# Reading mutations in a minibinder against a YdhG-like protein

The target was a YdhG-like domain-containing protein.

Target sequence: MTQKDTKQLVESYIQQLDQWQDEITKLRDIVQETELTEDYKWKHPCYTYEGQNVVIIQEFKHYCALLFQKGAIMKDPYQSLIQQTKNVQATRQLRFTSLEEIEERAEEITWYLNEAIRVEQSGEQVPMKTTEEYTMPDELQAALDKDEALQEAFNQLTPGRQRQYMYFIGQAKRATTRERRVEKYYQHILDGKGMND

Starting binder sequence: GEEEFDAFMLELQGILDKAEQAGILSDETVMEIADKLKDFIRNNDVDKEDMLDFIDFVYNRAIRIALLFGNPTDAIETLFFGVRDEAQ

Here is the predicted structure of the unmutated complex.
């Protein structure tokens, strides 16, 4: 993609916004004063350092944001980096709700952008881990306890397929529904299949 | 309704299962999943907590697949919080 094509995509993205046009325009101006290269990925302005994604401009219902791809390992002297949920491992946001706020925080924003560049220069990677194990539903456990062949077949499924069954069965709020889902997928499990096979 | 949500959950889990069997979770597949989630949220009246829980489940499985096969996680990290924001 050429720089001309990228510029047009970013300008179109900004023009189409229902909110945050002035704010995101200002964020773009600040980012463009750094060593980062402007690109456009996943329908958003994306800023790279030596081909690596560093920060993304993104809009939300109640704020606009800079999303730092390696935010978890950036220094945070202003205590402004937000972990979006407890499950998000690598990325962090700076959040903004007005143009005046962005203007007042311009030096802070530049500091974080340069810190993100220094993190890329360091070559450091965010250590990522598998998250949360899913709870085994009582009704599925009961079936596995009563039928050795079912237990063995379930154990031979990939971890992803095991979690698929546990999630779908356990997501039902009523025990009778969970029992019915165990019955529905009993033979699929014995056959070593995923729910959609 | 509940039947529509069940069918939708199975559809998305099927997409992820195929990606895992193929050993590749592409940016295009991540975008497809995110778009399908947003579309379902906009066109269906599903319990908010159930929808957020499912979004988190899909996110966690996508991350596990990407890590298992050494695929980039950037698209997942970028797109799924926007989906979650839509559901709230």
């Amino acid at each position: 993609m050429t720089q001309k094509d990228t510029k047009q995509l970013v300008e179109s993205y900004i023009q189409q916004l229902d909110q945050w046009q002035d704010e995101i325009t200002k964020l773009r101006d600040i980012v463009q004063e750094t060593e980062l290269t402007e690109d456009y990925k996943w329908k958003h302005p994306c800023y790279t350092y030596e081909g690596q994604n560093v920060v993304i401009i993104q809009e939300f219902k109640h704020y606009c944001a800079l999303l730092f791809q390696k935010g978890a390992i950036m220094k945070d002297p202003y205590q402004s980096l937000i972990q979006q949920t407890k499950n998000v491992q690598a990325t962090r946001q700076l959040r903004f709700t007005s143009l005046e706020e962005i203007e007042e925080r311009a030096e802070e924003i530049t500091w974080y952008l340069n810190e993100a560049i220094r993190v890329e220069q360091s070559g450091e990677q965010v250590p990522m881990k598998t998250t949360e194990e899913y709870t085994m539903p009582d009704e599925l456990q009961a079936a596995l306890d009563k039928d050795e062949a079912l237990q063995e077949a379930f154990n031979q499924l990939t971890p992803g397929r095991q979690r698929q069954y546990m999630y779908f069965i356990g997501q039902a709020k009523r025990a009778t529904t969970r029992e019915r889902r165990v019955e529905k997928y009993y033979q699929h499990i014995l056959d070593g299949k995923g729910m959609n096979d | 309704g509940e039947e529509e949500f069940d069918a939708f959950m199975l559809e998305l889990q099927g997409i992820l299962d195929k990606a895992e069997q193929a050993g590749i979770l592409s940016d295009e597949t991540v975008m497809e999943i995110a778009d399908k989630l947003k579309d379902f949220i906009r066109n269906n009246d599903v319990d908010k907590e159930d929808m957020l829980d499912f979004i988190d489940f899909v996110y966690n499985r996508a991350i596990r697949i990407a890590l298992l096969f050494g695929n980039p996680t950037d698209a997942i990290e970028t797109l799924f919080f926007g989906v979650r924001d839509e559901a709230q």

All structures and effects on binding described here came from calculation, and none was measured.

## 1. Binder positions 10, 59 and 81

The first variant had alanine in place of Leu10, arginine in place of Tyr59 and valine in place of Phe81. Leu10 had touched the target's Phe168, Met195 and Asn196, Tyr59 its Asn87, and Phe81 its Phe60, Gln84 and Thr85.

The variant was predicted to bind far more weakly, so the starting binder remained the working design. No reliable model of the complex emerged. Shrinking two hydrophobic side chains may have removed useful packing, but the arginine could also have been responsible.

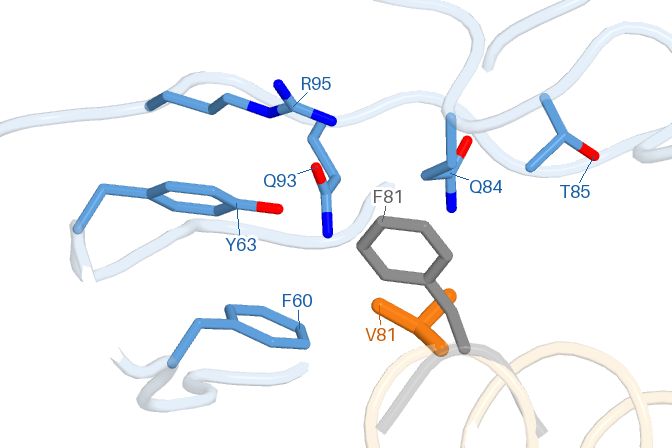
Valine in place of binder Phe81, overlaid on the earlier design's pose, with the old side chain gray, the new one orange and target residues, including Phe60, Gln84 and Thr85, blue. In every panel, a dashed line is a polar contact in that particular model; the discussion ignores those that don't recur across predictions.

## 2. Binder positions 50, 64 and 82

Next came tyrosine in place of Asp50, glutamine in place of Arg64 and phenylalanine in place of Gly82. Asp50 had formed a salt bridge with target Lys173. Arg64 had touched target Thr130 and the like-charged Arg163 while hydrogen-bonding to the Thr131 backbone, and Gly82 had only grazed target Gln58 and Phe60.

The combination was predicted to be neutral and was not kept. Tyr50 hydrogen-bonded to target Lys173, Gln64 did so to target Arg163, and Phe82 lay against target His44, Gln58 and Phe60. Losses elsewhere, including the salt bridge from binder Asp35 to target Lys43, may have offset these contacts.

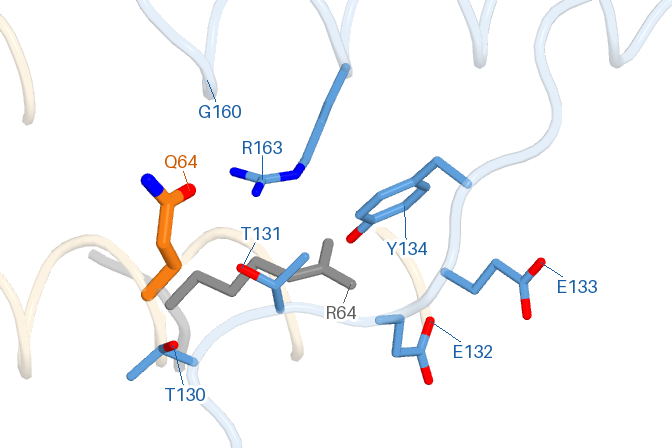
Glutamine in place of binder Arg64, near target Thr130, Thr131 and Arg163.

## 3. Binder position 54

This variant put tryptophan in place of Phe54, a third-helix residue that had rested against target Tyr167.

The calculation favored the mutation, and it entered the working design. Trp54 still touched only target Tyr167, while contacts shifted elsewhere: binder Asp56 reached target Asn87, and binder Met9 left target Gln171. The larger ring may have adjusted how the binder sat, but its own contacts did not explain the gain.

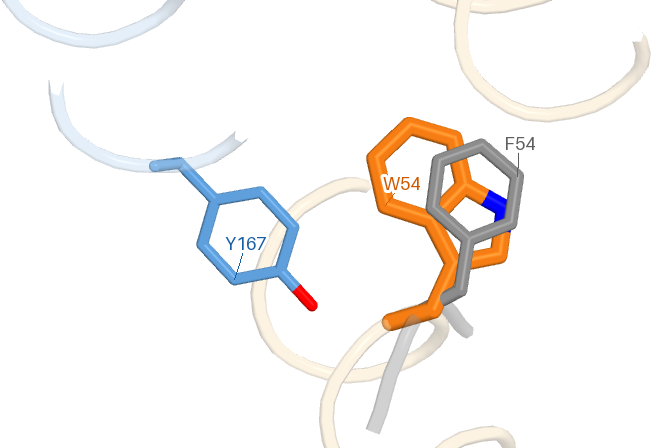
Tryptophan in place of binder Phe54, beside target Tyr167.

## 4. Binder position 64

Tryptophan was tried in place of Arg64, which had lain against target Thr130 and Arg163 and hydrogen-bonded to the backbone of target Thr131.

Predicted binding hardly changed, and the working design kept arginine. Trp64 spread across target Thr130, Pro159, Gly160 and Arg163 but lacked the hydrogen bond. Broader packing and relief from charge repulsion may have roughly balanced that loss.

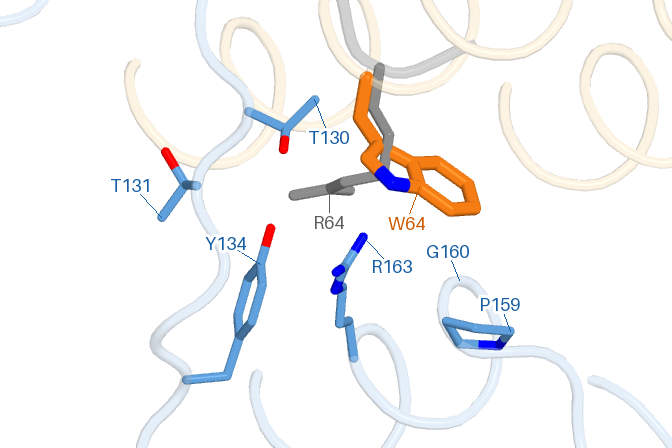
Tryptophan in place of binder Arg64, with target Thr130, Pro159, Gly160 and Arg163.

## 5. Binder position 53

Here the binder carried glutamate in place of Asp53, which made only marginal contact with target Tyr167 in the working design.

The mutation was expected neither to help nor to hurt, and it was left out. The longer side chain formed a salt bridge with target Lys173. That lysine already had a partner in binder Asp50, and surface ion pairs compete with water, so the bridge probably added little.

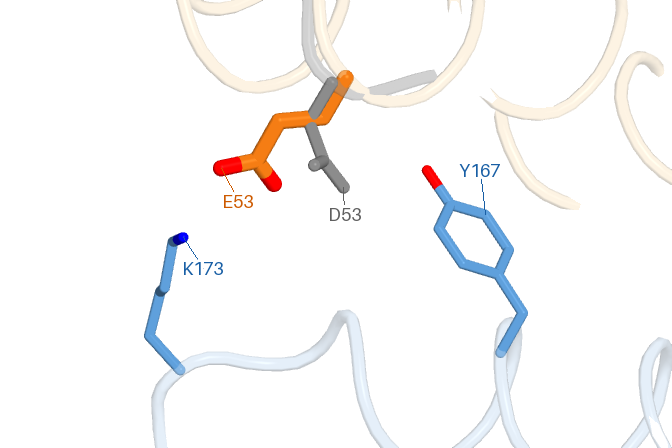
Glutamate in place of binder Asp53, near target Tyr167 and Lys173.

## 6. Binder positions 13 and 64

This variant combined phenylalanine in place of Gln13 with asparagine in place of Arg64. Gln13, on the first helix, had touched target Gln164, while Arg64 had contacted target Thr130, Thr131 and Arg163.

It was predicted to bind more tightly and became the working design, with Trp54 retained. Phe13 reached beyond target Gln164 to Phe168 and Met195, a hydrophobic surface suited to an aromatic ring. Asn64 preserved the contact with target Thr130 and the hydrogen bond to the Thr131 backbone without placing a positive charge beside target Arg163. Either effect could have contributed, since neither mutation was tested alone.

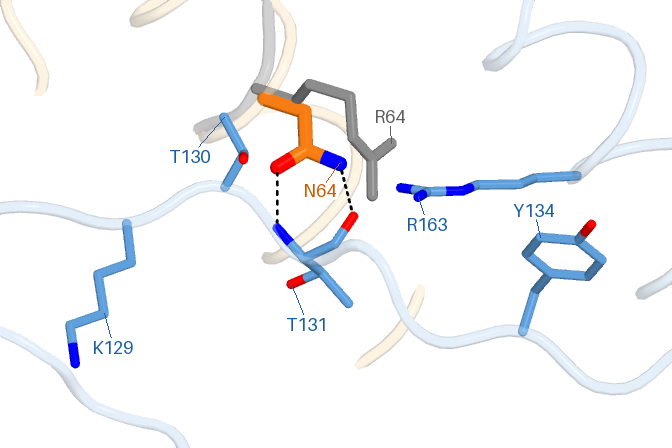
Asparagine in place of binder Arg64, with target Thr130, Thr131 and Arg163.

## 7. Binder positions 10 and 74

The mutations were tyrosine in place of Leu10 and glutamine in place of Asp74. Leu10 had nestled against target Phe168 and Met195, with a backbone hydrogen bond to Asn196. Asp74 had touched target Trp42 and hydrogen-bonded to target Asn53.

The calculation showed no clear preference, so neither was carried forward. Tyr10 kept the backbone bond but lost leucine's hydrophobic contacts, whereas Gln74 kept aspartate's partners and added target Gln69. A loss at one site may have cancelled gains elsewhere, or both mutations may have mattered little.

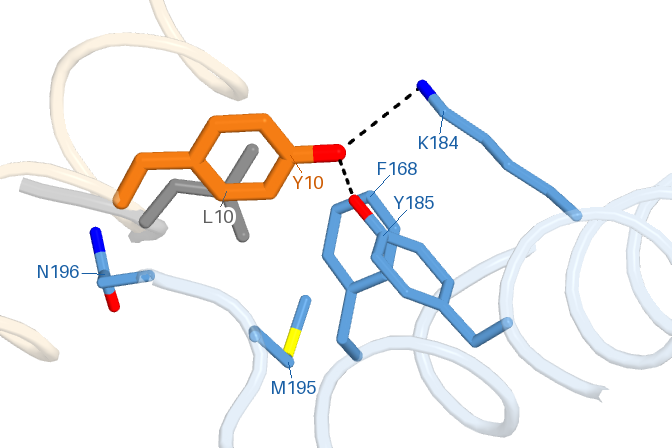
Tyrosine in place of binder Leu10, near target Phe168, Met195 and Asn196.

## 8. Binder positions 6 and 27

Arginine in place of Asp6 was paired with glutamate in place of Asp27. Asp6 had touched target Phe168 and formed a salt bridge with target Arg181. Asp27 had leaned on target Trp42 and hydrogen-bonded to it.

Together they were predicted to be neutral, leaving the working design unchanged. Arg6 exchanged the salt bridge for a hydrogen bond to target Tyr185 and approached the positive target Lys184. Glu27 held on to target Trp42 and paired with target Lys41, perhaps compensating for the poorer charge match at position 6.

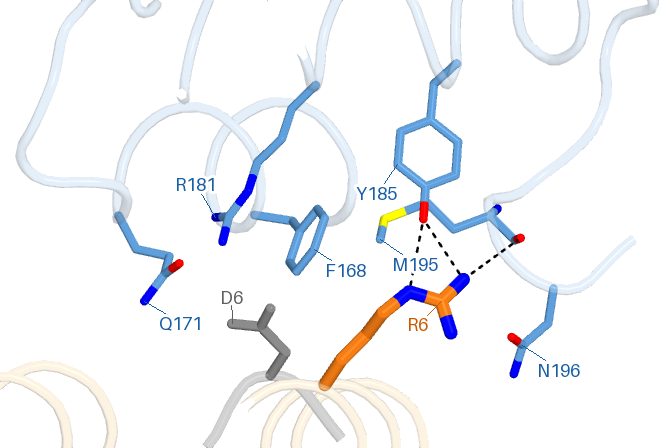
Arginine in place of binder Asp6, with target Phe168, Arg181 and Tyr185.

## 9. Binder position 81

This variant had leucine in place of Phe81, on the fourth helix. In the working design, the ring sat among target Phe60, Leu67, Gln84, Val88, Thr91 and Gln93.

Computed binding stayed about the same, and phenylalanine was retained. Leucine reached all those neighbours except Gln93 and preserved a backbone hydrogen bond to target Gln84. The site therefore seemed not to require an aromatic ring.

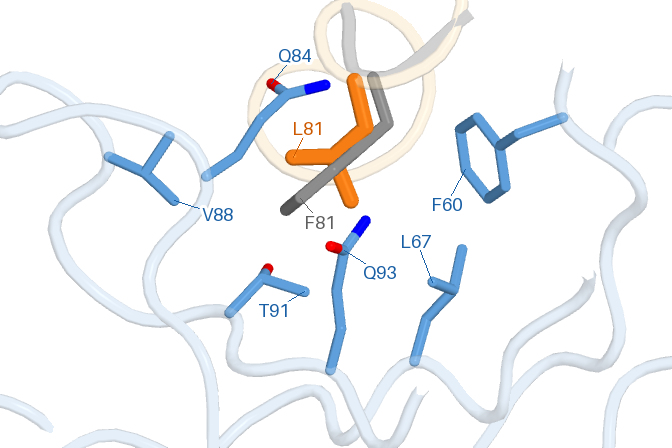
Leucine in place of binder Phe81, among target Phe60, Leu67, Gln84, Val88, Thr91 and Gln93.

## 10. Binder position 56

Isoleucine went in place of Asp56, a third-helix residue whose partner on the target was Asn87.

The mutation was predicted to be strongly deleterious and was dropped. The binder could not be placed on the target with confidence. Contact with target Asn87 was an insufficient explanation, because variants 7, 8 and 9 had lost it at no evident cost. Aspartate's charge or its effect on local structure may have mattered more.

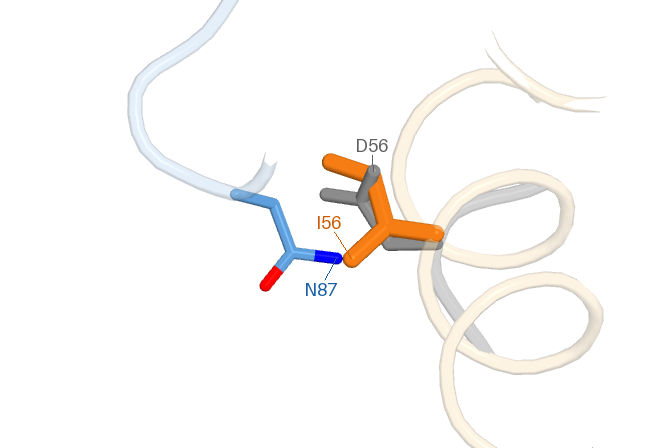
Isoleucine in place of binder Asp56, overlaid on the earlier design's pose beside target Asn87.

## 11. Binder position 56

The next variant put threonine, which is small and polar but uncharged, in place of Asp56, the neighbour of target Asn87.

The calculation strongly disfavored it, and aspartate stayed. Again there was no trustworthy arrangement from which to read contacts. Polarity and modest size apparently were not enough, which suggested a preference for something more particular to aspartate.

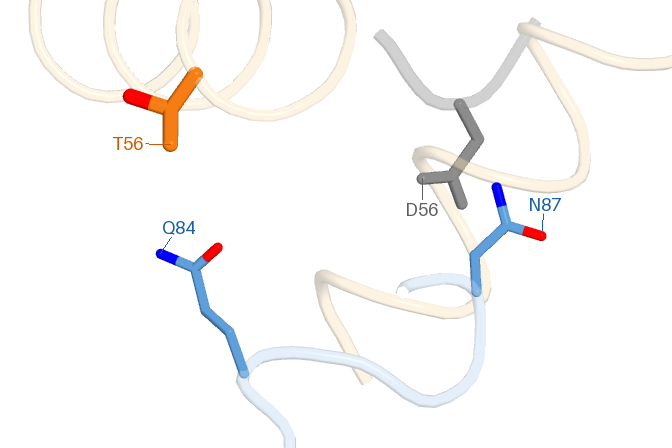
Threonine in place of binder Asp56, overlaid on the earlier design's pose near target Gln84 and Asn87.

## 12. Binder positions 54, 61 and 81

This variant restored phenylalanine in place of Trp54 and put glutamine in place of both Arg61 and Phe81. Trp54 had contacted target Tyr167. Arg61 had touched target Gly160 and hydrogen-bonded to target Gln164, and Phe81 had occupied the site around target Phe60, Leu67 and Gln93.

Tighter binding was predicted, and all three mutations joined the working design. Phe54 kept the contacts with target Tyr167. Gln61 hydrogen-bonded to both target Gln164 and the Gly160 backbone, while Gln81 retained most of the ring's neighbours and hydrogen-bonded to target Gln93. Binder Glu20 also gained bonds to target Thr158 and Gly160.

Neutral amides plausibly suited both the arginine-rich surface near position 61 and the partly polar site around position 81. No single mutation could be credited, however, and the result did not show that reverting position 54 was itself beneficial.

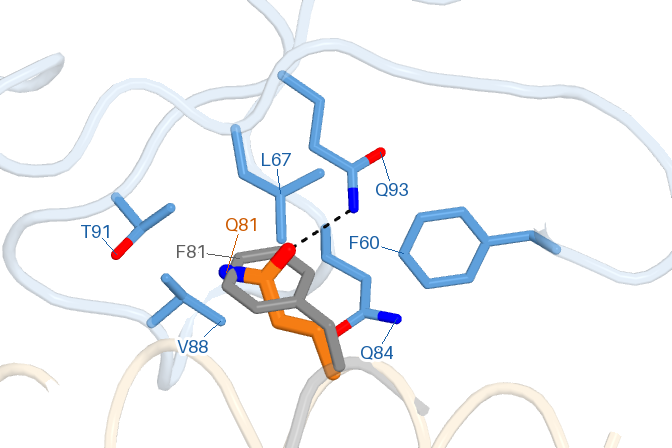
Glutamine in place of binder Phe81, with target Phe60, Leu67, Gln84, Thr91 and Gln93.

## 13. Binder positions 5, 10 and 56

The binder received tyrosine in place of Phe5, isoleucine in place of Leu10 and arginine in place of Asp56. Phe5 had only brushed target Gln171, Leu10 had contacted target Phe168, Met195 and Asn196, and Asp56 now hydrogen-bonded to target Asn87.

These mutations were expected to hurt badly, and none was kept. The modelled complex was too uncertain to interpret. Variants 10 and 11 made the loss of Asp56 a reasonable suspect, without clearing the other mutations.

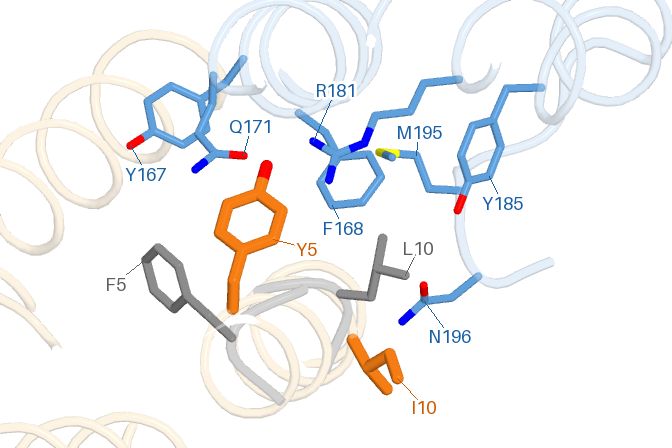
Isoleucine in place of binder Leu10 and tyrosine in place of binder Phe5, overlaid on the earlier design's pose near target Phe168, Gln171 and Met195.

## 14. Binder positions 56 and 74

Leucine in place of Asp56 came with valine in place of Asp74. Asp56 had hydrogen-bonded to target Asn87, and Asp74 to target Asn53 while lying against target Trp42.

The variant was predicted to bind much more weakly, so the working design stood. Its position on the target remained unresolved. Neither new side chain could form hydrogen bonds, and the outcome fitted a need for Asp56, although valine's share was unknown.

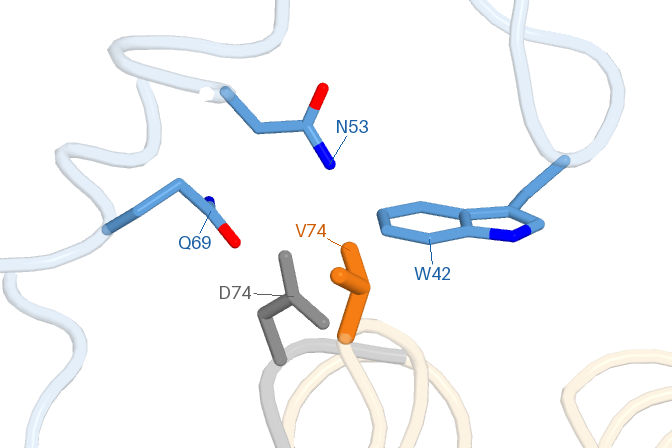
Valine in place of binder Asp74, overlaid on the earlier design's pose with target Trp42, Asn53 and Gln69.

## 15. Binder positions 17, 57 and 61

This variant carried asparagine in place of Asp17, leucine in place of Phe57 and lysine in place of Gln61. Asp17 had formed a salt bridge with target Arg161, though near the like-charged target Asp197. Phe57 had fitted among target Tyr134, Arg163, Gln164 and Tyr167, and Gln61 had bonded to target Gly160 and Gln164.

The set was heavily disfavored by the calculation and was not adopted. Asn17 scarcely reached the target, Leu57 kept only target Tyr167, and Lys61 found no stable partner. Binder Leu10 also lost target Phe168, and binder Phe13 lost target Gln164. Together the mutations probably loosened the fit along this target helix, but their separate effects were unknown.

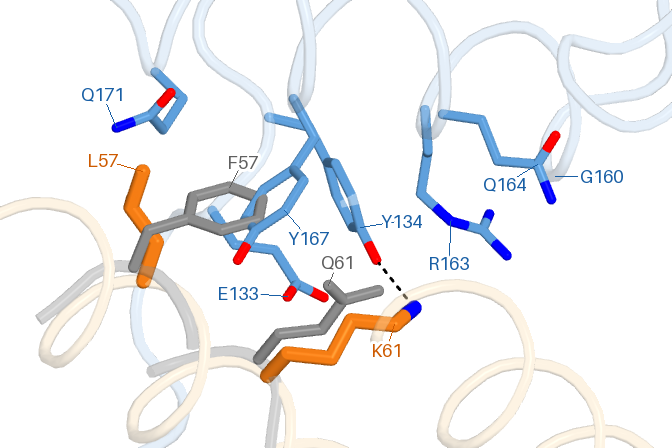
Leucine in place of binder Phe57 and lysine in place of binder Gln61, near target Tyr134, Gly160, Arg163, Gln164 and Tyr167.

## The final design and the target's preferences

Variant 12 was the best overall and was predicted to bind far more tightly than the starting binder. It differed by phenylalanine in place of Gln13, asparagine in place of Arg64, and glutamine in place of Arg61 and Phe81.

Final binder sequence: GEEEFDAFMLELFGILDKAEQAGILSDETVMEIADKLKDFIRNNDVDKEDMLDFIDFVYNQAINIALLFGNPTDAIETLFQGVRDEAQ

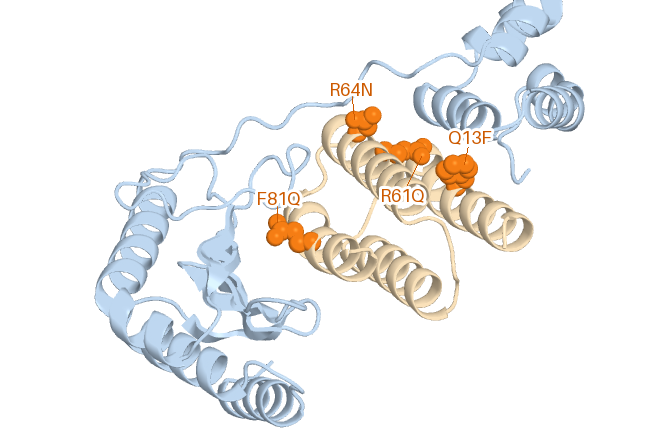
The whole final complex, with the target pale blue, the binder pale orange and side chains that differ from the start as orange spheres.

The predictions favored hydrophobic coverage of the target's Tyr167, Phe168 and Met195, supplied by binder Met9, Leu10, Phe13, Phe57 and an aromatic residue at position 54. A second patch centred on target Trp42, met by binder Met31, Ala75, Thr78 and Leu79, although those positions were never varied.

At polar sites, the favored combinations had neutral amides: binder Gln61 by target Gly160 and Gln164, Asn64 by target Thr131, and Gln81 by target Gln93. Positions 64 and 81 also tolerated some hydrophobic residues. Binder Asp6, Asp17, Asp35 and Asp50 paired with the target's Arg181, Arg161, Lys43 and Lys173, respectively, but variants with further salt bridges brought no predicted gain.

The predictions argued most consistently against replacing binder Asp56, for reasons its contacts did not reveal. They also disfavored the combinations that trimmed Leu10 and Phe81, or Phe57, while adding positive charge at the interface. Overall, they favored a binder that covered the target's aromatic residues, met its polar groups with amides and kept aspartate at position 56.